Designing a nanobody against YbeY

The target is endoribonuclease YbeY from Chloroflexota, possibly one domain of it: MSTDYDLNVQVLIDTDGPLPVDRLEQAVAWVLRAHDVMQGTGVSVVITDDDEIQQMNRQYRGVDAPTDVLSFPDEPLPGEAEPYLGDLILSLPYIRRQAEAEDHTLSDELALAVIHGTLHLLGYDHDTPAHQDLMWARQEEALRALDIQIVVPRFEFSDSDEEE

The starting nanobody, numbered sequentially like the target, is: DVQLQESGGGSVQAGGSLTLSCTASGLTFSISDIGWYRQAPGKERELIATIIGGGSTYYKDSVQGRFIITRDNTGDNTKSTVTLQMNRLKPEDTAVYYCNTYELGSGRETWGQGTRVTVSS

The two are predicted to dock like this:
Amino acid sequence: MSTDYDLNVQVLIDTDGPLPVDRLEQAVAWVLRAHDVMQGTGVSVVITDDDEIQQMNRQYRGVDAPTDVLSFPDEPLPGEAEPYLGDLILSLPYIRRQAEAEDHTLSDELALAVIHGTLHLLGYDHDTPAHQDLMWARQEEALRALDIQIVVPRFEFSDSDEEE
Amino acid sequence: DVQLQESGGGSVQAGGSLTLSCTASGLTFSISDIGWYRQAPGKERELIATIIGGGSTYYKDSVQGRFIITRDNTGDNTKSTVTLQMNRLKPEDTAVYYCNTYELGSGRETWGQGTRVTVSS
């Protein structure tokens, strides 16, 4: 795959056939390009299983549970010619279960996971209503650009969350 | 700290046009997503349009094709002026419009004071 960015997809598990690596790279690249990220910027996507991602989630987040995607941002070194944005870690079996539960394709759900994760690497978050509005707006644009019909629900925030 | 200076707004008849302006200064060299929210009386504040420093835009469906957001950066990208051209205005566009800046590197978010727009039928 040829893009404006240094994208590396590593598959750490045996799969039941090929994964849509080119599409995942295109999805990451689309988000980076939309944000005018410097050409040559690196991103790693690591596809693993529930056990490995749960171990990482416990170690780095203090949460002893599997999840679909973890994002590990990196801070670029000053004067670095080709900066590195960070790592995305995906659990293939987790995402496969989500796709089956929602009657979505695995390819679409994987693309959504890397879009969501890339937005986190860029500094978006969904910890407040305003942050969620902005992140979801950029997420919706990326999904539309890739012809993905998934609609991601918005979280409702309580009054205590708004004041904290 | 980022400082915002908003201008524009006012009252207009349905079908008319208005231009809002927001100048953000004190930005870092990190990427920023700058845009407009609006809040109608008794409703939640809603995001309507944003623009990133490289020119990529987002529009809420209800304003797509009627509103145009543009951005001009100066001062080594520490100062940006974002303009919202609002065409074919409808009474349901009546709201207070807020400029918002979000710097992606730091997560720093800054809100403008708000500019009232009234569209009479």

All structures and binding effects here are computed, not measured, and may be mistaken.

1. Problem: Give me a call on I31R/Y58W: keep, cut, or indifferent? Solution: Keep; predicted binding improves. In CDR2, Trp58 rests on target Ala137 as the tyrosine did and adds a hydrogen bond to Glu140, a natural partner for an indole NH. Binder Ser56 gains one to target Glu141. In CDR1, Arg31 gives up isoleucine's contact with target Val37 and only grazes Leu122. Neither replacement is isolated, and both enter the working design.

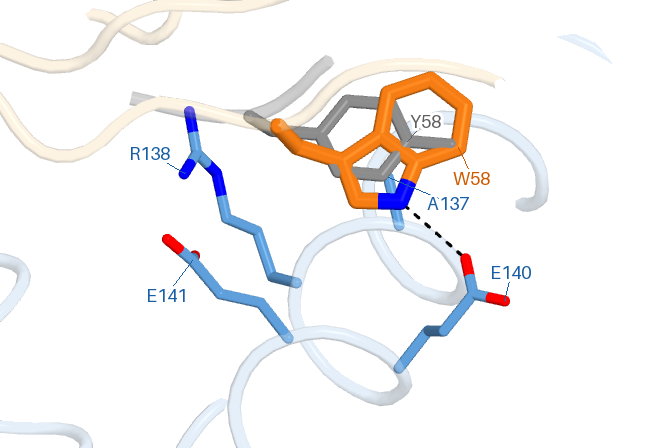
Y58W near target Ala137 and Glu140, with the old side chain gray, the new one orange and target residues blue. The close-ups each come from a single predicted structure, whose polar contacts are dashed; the description keeps to bonds found in a majority of the models.

2. Problem: True or false: compared with the working design, W58K/Y102L changes binding very little. Solution: False; predicted binding deteriorates sharply, and the variant has no reliable pose. Besides Trp58, it removes CDR3's Tyr102, which hydrogen-bonds to the target's Gly123 backbone and lies against Tyr124, His131 and Leu134. Losing two aromatic anchors probably costs too much.

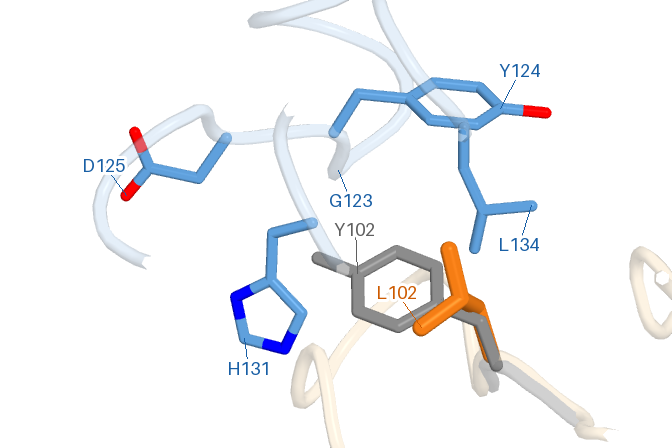
Y102L overlaid on the working design's pose, near target Gly123, Tyr124, His131 and Leu134.

3. Problem: Estimate whether D33Y/I52V/Y102I/L104R improves, impairs, or maintains binding. Solution: It likely impairs binding severely. In the working design, CDR1's Asp33 bonds to target Tyr124 and Arg138, CDR2's Ile52 meets Ala34, His35 and Arg138, and CDR3's Leu104 leans on Tyr124. The variant docks elsewhere, with Tyr33 on target Gln10, Val52 on Asp87 and Arg104 paired with Asp6. These contacts apparently cannot make up for the original site.

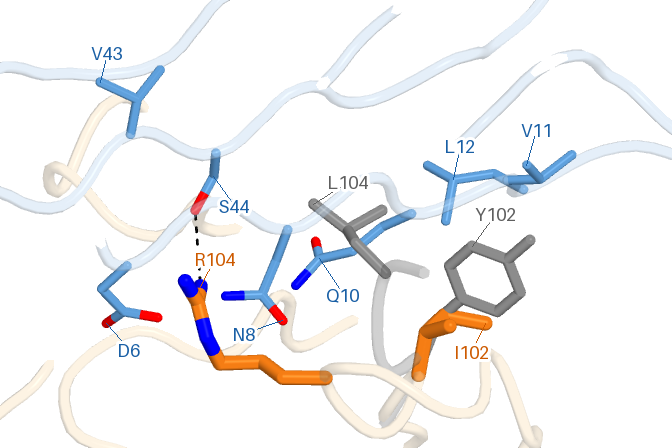
L104R and Y102I, with the binders superimposed, near target Asp6, Asn8, Gln10 and Ser44.

4. Problem: Does D33I/W58Y/S106G/E109D compromise binding relative to the working design? Solution: Yes, heavily, by prediction, and no dependable complex emerges. Binder positions 106 and 109 in CDR3 have little target contact to lose, and Tyr58 serves in the starting design. Suspicion therefore falls on Ile33, which cannot form aspartate's salt bridge with target Arg138.

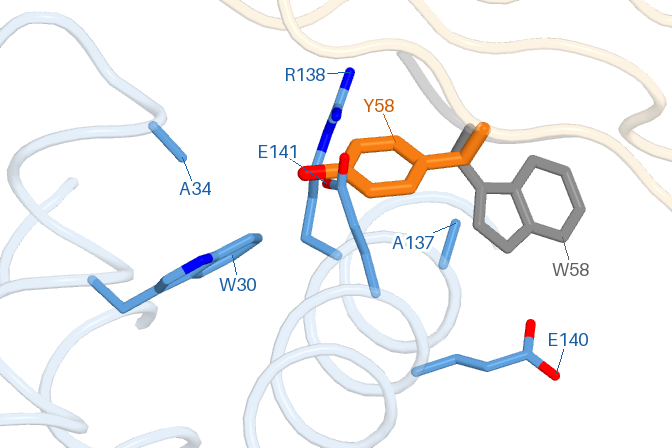
W58Y overlaid on the working design's pose, near target Ala137, Glu140 and Glu141.

5. Problem: Any binding benefit from D33I/G54S? Solution: None; it is a large predicted liability. Binder Ile33 touches target Tyr124 but loses both the hydrogen bond to it and the salt bridge to Arg138. In CDR2, Ser54 gains a bond to the target's Ala34 backbone, while Ile52 and Ser56 lose their packing there. The missing charge pair is a plausible main cause.

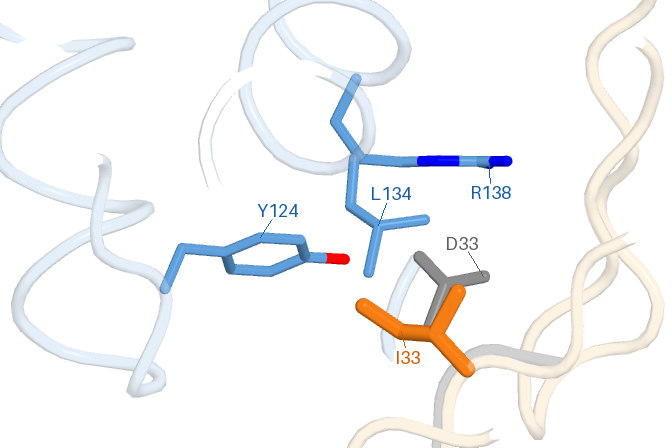
D33I beside target Tyr124, Leu134 and Arg138.

6. Problem: Rate S56W/T57A for its effect on binding. Solution: Very harmful, most likely. In CDR2, Trp56 keeps serine's contacts with target Ala34 and Arg138 and reaches Trp30, but drops the hydrogen bond to Glu141. Binder position 57 stays marginal. A small polar residue may suit position 56 better than a bulky ring, although the two replacements are not separated.

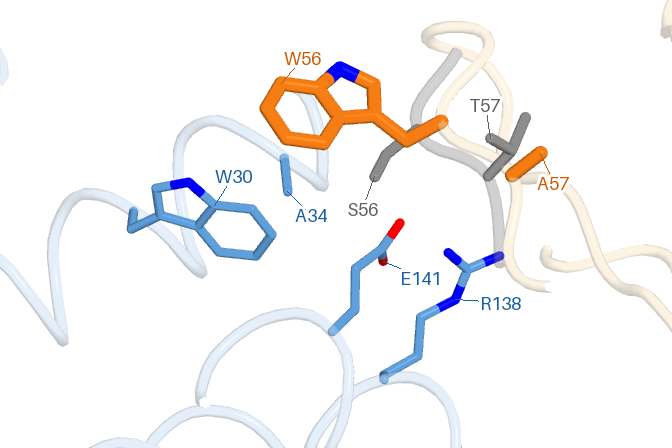
S56W and T57A near target Trp30, Ala34, Arg138 and Glu141.

7. Problem: Keep, cut, or indifferent on D33Y/S56E/L104Q/G105K? Solution: Cut; modelled binding worsens greatly. The nanobody shifts to another pose, with Tyr33 bonded to target Gln10 and Glu52, Glu56 against Tyr60 and Phe72, Gln104 brushing Val9, and Lys105 paired with Glu25. Again, a variant lacking Asp33 forms new contacts that do not seem to repay the old ones.

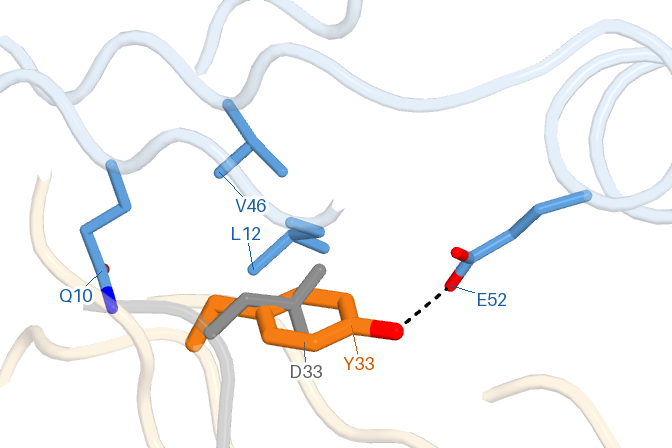
D33Y, with the binders superimposed, near target Gln10, Leu12, Val46 and Glu52.

8. Problem: True or false: T57Y/Y102I/L104V/G107S leaves binding much as it is. Solution: False; expected binding falls steeply. Binder Ile102 still meets target His131 and Leu134 and adds Ala130, but loses tyrosine's hydrogen bond to Gly123 and its contact with Tyr124. Binder Val104 touches those two residues, Tyr57 makes a backbone bond to target Glu141, and Ser107 stays peripheral. Nonpolar packing alone may be insufficient at position 102.

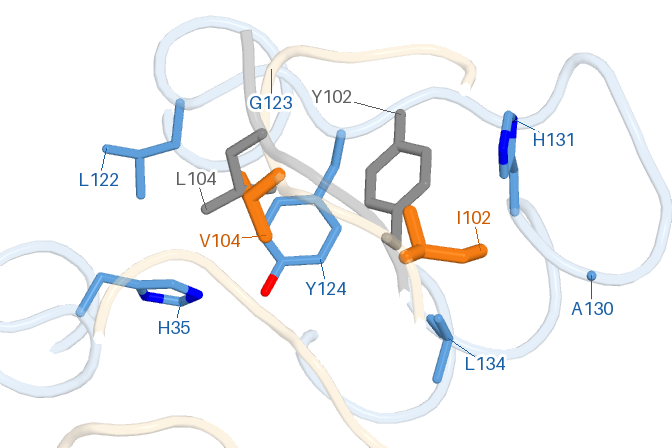
Y102I and L104V near target Gly123, Tyr124, Ala130, His131 and Leu134.

9. Problem: Is Y102R expected to improve, impair, or maintain binding? Solution: It likely impairs binding severely, leaving no trustworthy pose. This lone replacement isolates binder Tyr102. Arginine can donate hydrogen bonds, but its flexible, charged side chain is probably a poor substitute for a ring seated among target Tyr124, His131 and Leu134.

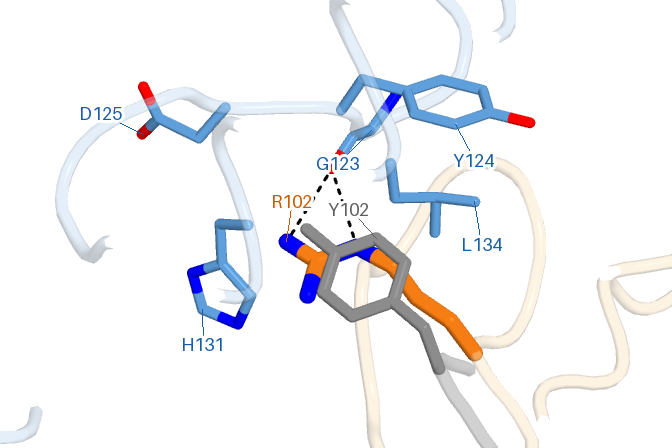
Y102R near target Gly123, Tyr124, His131 and Leu134.

10. Problem: Does S56D compromise binding relative to the working design? Solution: Yes, predicted binding is weaker. Binder Asp56 retains the contact with target Ala34 and the backbone bond to Arg138, but not the hydrogen bond to Glu141. Serine's hydroxyl can donate to that carboxylate, whereas aspartate would be expected to repel it.

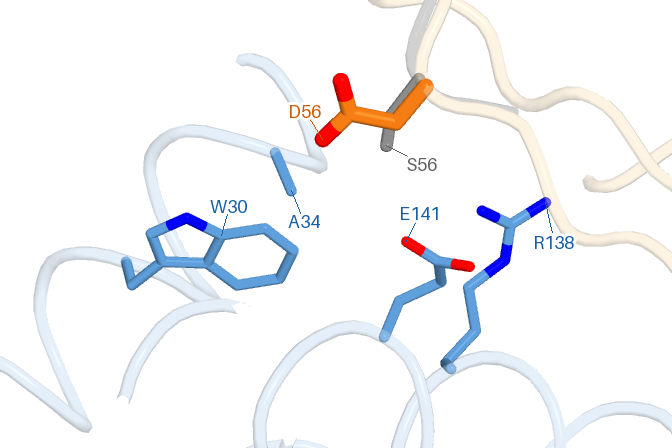
S56D near target Ala34, Arg138 and Glu141.

11. Problem: Any binding benefit from E109D? Solution: Yes, a predicted benefit, and Asp109 joins the working design. The CDR3 side chain keeps its charge and becomes one carbon shorter. Both versions only skim target Ala130 and His131, so the contacts do not explain the gain.

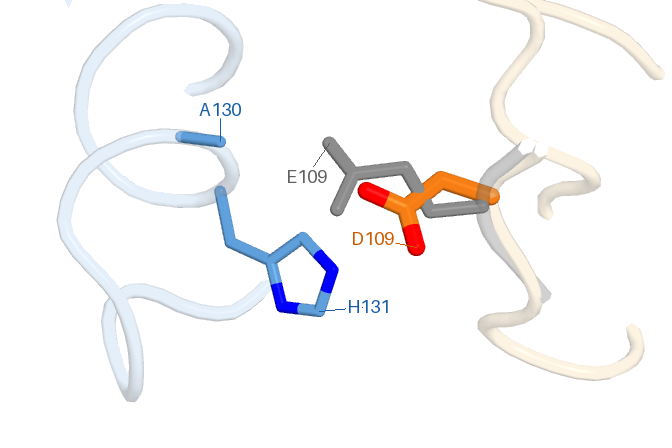
E109D beside target Ala130 and His131.

12. Problem: How does W58L rate for binding? Solution: Very harmful, most likely. Binder Leu58 still lies on target Ala137 and also touches Glu141, but cannot hydrogen-bond to Glu140. The starting tyrosine lacks that bond too, so the loss of a broad aromatic face against this helix may also matter.

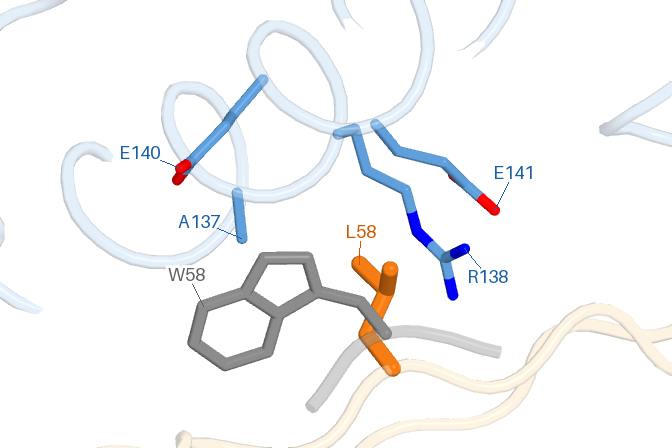
W58L near target Ala137, Glu140 and Glu141.

13. Problem: Give me a call on D33W/G53Y: keep, cut, or indifferent? Solution: Cut; predicted binding is far worse, with no convincing pose. Binder Trp33 removes the acid that engages target Tyr124 and Arg138, while Tyr53 puts a ring where a CDR2 glycine just reaches target Asp36. Lost charge pairing, crowding or both could be responsible.

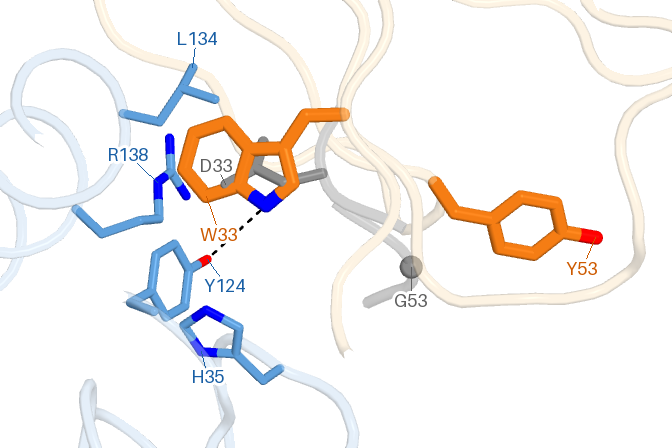
D33W and G53Y near target His35, Tyr124, Leu134 and Arg138.

14. Problem: True or false: I52P/L104N changes binding very little. Solution: False; computed binding deteriorates badly, and the variant finds no settled placement. Binder Ile52 normally covers target Ala34, His35 and Arg138, and Leu104 rests on Tyr124. Proline may distort CDR2, and asparagine offers less nonpolar surface to the target's ring.

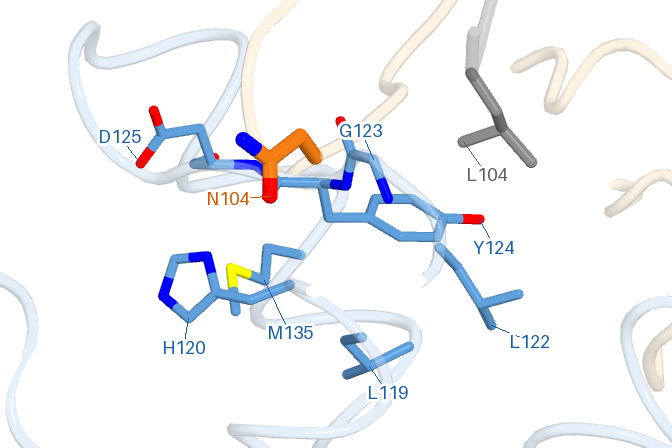
L104N overlaid on the working design's pose, near target Leu122, Gly123 and Tyr124.

15. Problem: Estimate whether G54E/G55R improves, impairs, or maintains binding. Solution: It likely improves binding, and both CDR2 replacements carry forward. Binder position 54 goes from glancing contact to a backbone hydrogen bond with target Asp36, and Asp33 gains packing on target Leu134. Binder Arg55, like the glycine, has no lasting contact. Replacing two glycines may steady the loop, but neither can be credited alone.

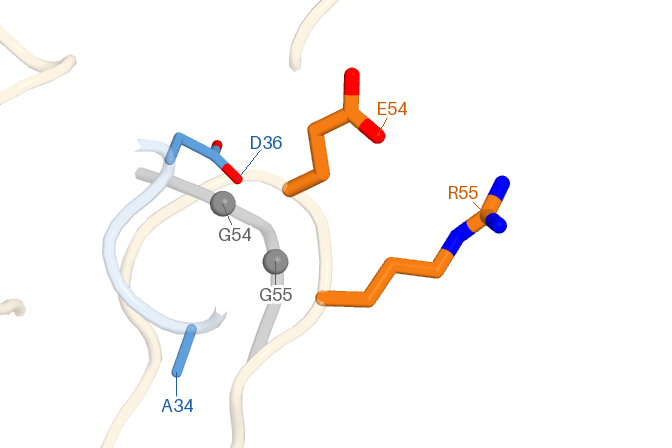
G54E and G55R near target Ala34 and Asp36.

16. Problem: Does I51Y/I52T compromise binding relative to the working design? Solution: Yes, the predicted loss is large. In CDR2, Tyr51 remains at the fringe of target Arg138, and Thr52 meets His35 and Arg138 as isoleucine does. Binder Ser56 bonds to Arg138 through its side chain instead of its backbone. Such small shifts hardly explain the result, though poorer nonpolar packing or a disturbed loop is possible.

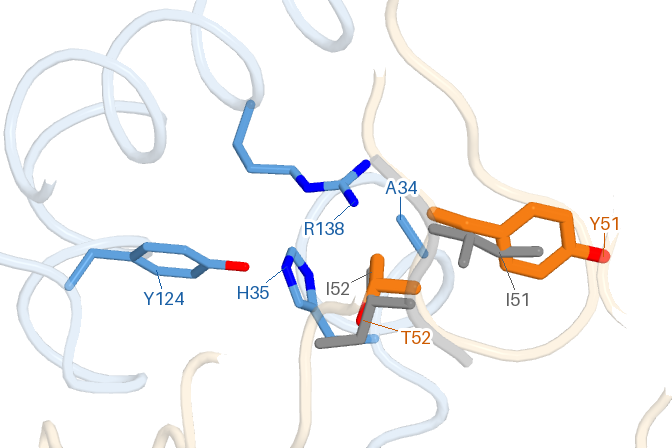
I52T and I51Y near target Ala34, His35, Tyr124 and Arg138.

17. Problem: Any binding benefit from T50G/T57Y? Solution: None; it is predicted to be a serious liability. At the base of CDR2, Thr50 sits against target Leu134 and hydrogen-bonds to Arg138, and glycine loses both interactions. Binder Tyr57 adds no firm contact. The missing threonine is the more evident explanation, but the other variant with Tyr57 also fares badly.

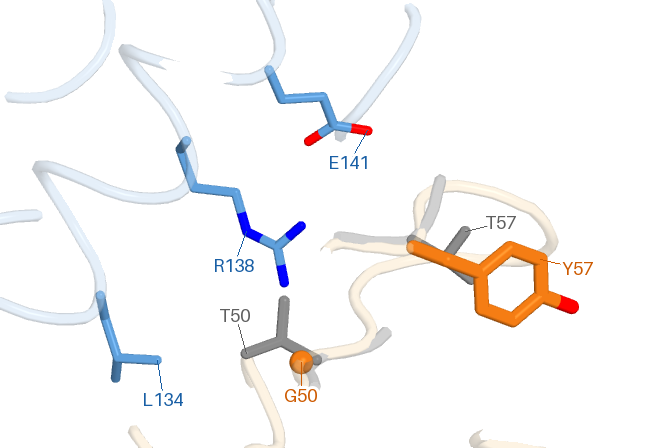
T50G and T57Y near target Leu134, Arg138 and Glu141.

18. Problem: Rate F29G/S32Y/G105R/S106T for its effect on binding. Solution: Beneficial, most likely, and all four are kept. None of these CDR1 and CDR3 positions holds a steady target contact before or after. However, binder Arg31 exchanges a hydrogen bond it has by now formed with the target's Leu122 backbone for one to the His35 backbone, and settles against His35 and Val37. The gain may come indirectly, through loop shape.

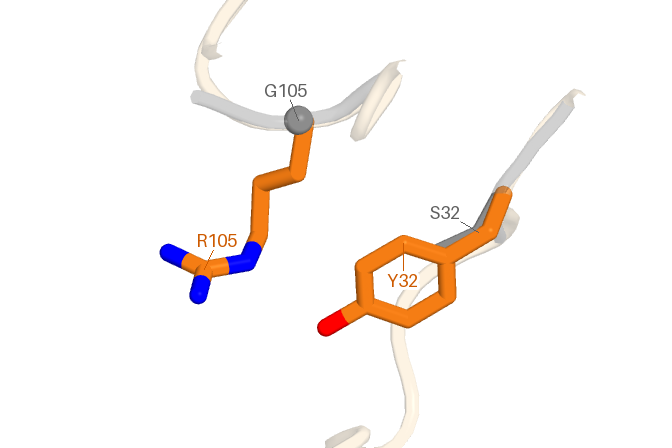
G105R and S32Y, with no target residue near enough to be drawn.

The best design overall comes from variant 18 and carries F29G/I31R/S32Y/G54E/G55R/Y58W/G105R/S106T/E109D. It has a confidently modelled interface and is predicted to bind far better than the start: DVQLQESGGGSVQAGGSLTLSCTASGLTGSRYDIGWYRQAPGKERELIATIIGERSTWYKDSVQGRFIITRDNTGDNTKSTVTLQMNRLKPEDTAVYYCNTYELRTGRDTWGQGTRVTVSS

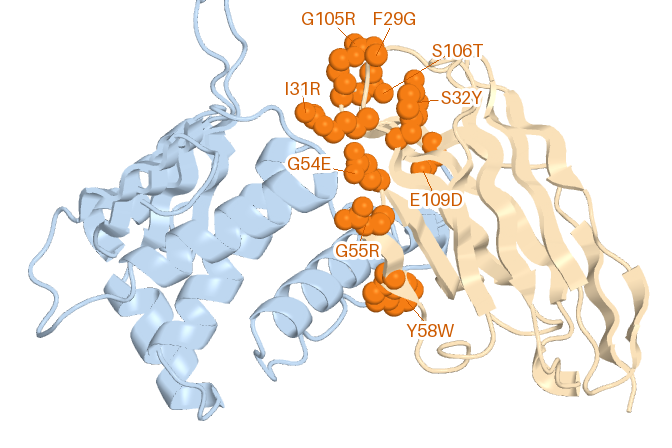
The whole final complex, with the target pale blue, the binder pale orange and side chains that differ from the start as orange spheres.

The predictions favor a binder that grips the target's helical surface around Leu134 and Arg138 together with the loop at Gly123 and Tyr124. The best-supported needs are two aromatic side chains. Binder position 102 suits tyrosine, which packs among target Tyr124, His131 and Leu134 while bonding to the Gly123 backbone. Position 58 suits tryptophan, which covers target Ala137 and bonds to Glu140. Aspartate at binder position 33, bridging target Tyr124 and Arg138, also looks central, although it is never replaced alone.

Around these, the models favor a small hydroxyl side chain at binder position 56 and, less certainly, threonine at 50 and nonpolar residues at 52 and 104. At the rim of the final interface, binder Arg31 bonds to target His35, the Glu54 backbone to Asp36, and Asp109 to His131. The nanobody's framework supplies Tyr37 and Trp111 against target Ala130, and Leu47 against Asp133 and Leu134.

The predictions argue against removing the binder's rings at 58 and 102, giving up its acid at 33, or placing an acid at 56 beside target Glu141. The improvements come from leaving that core's chemistry intact, with an aromatic swap at 58 and changes to loop positions that make little direct contact.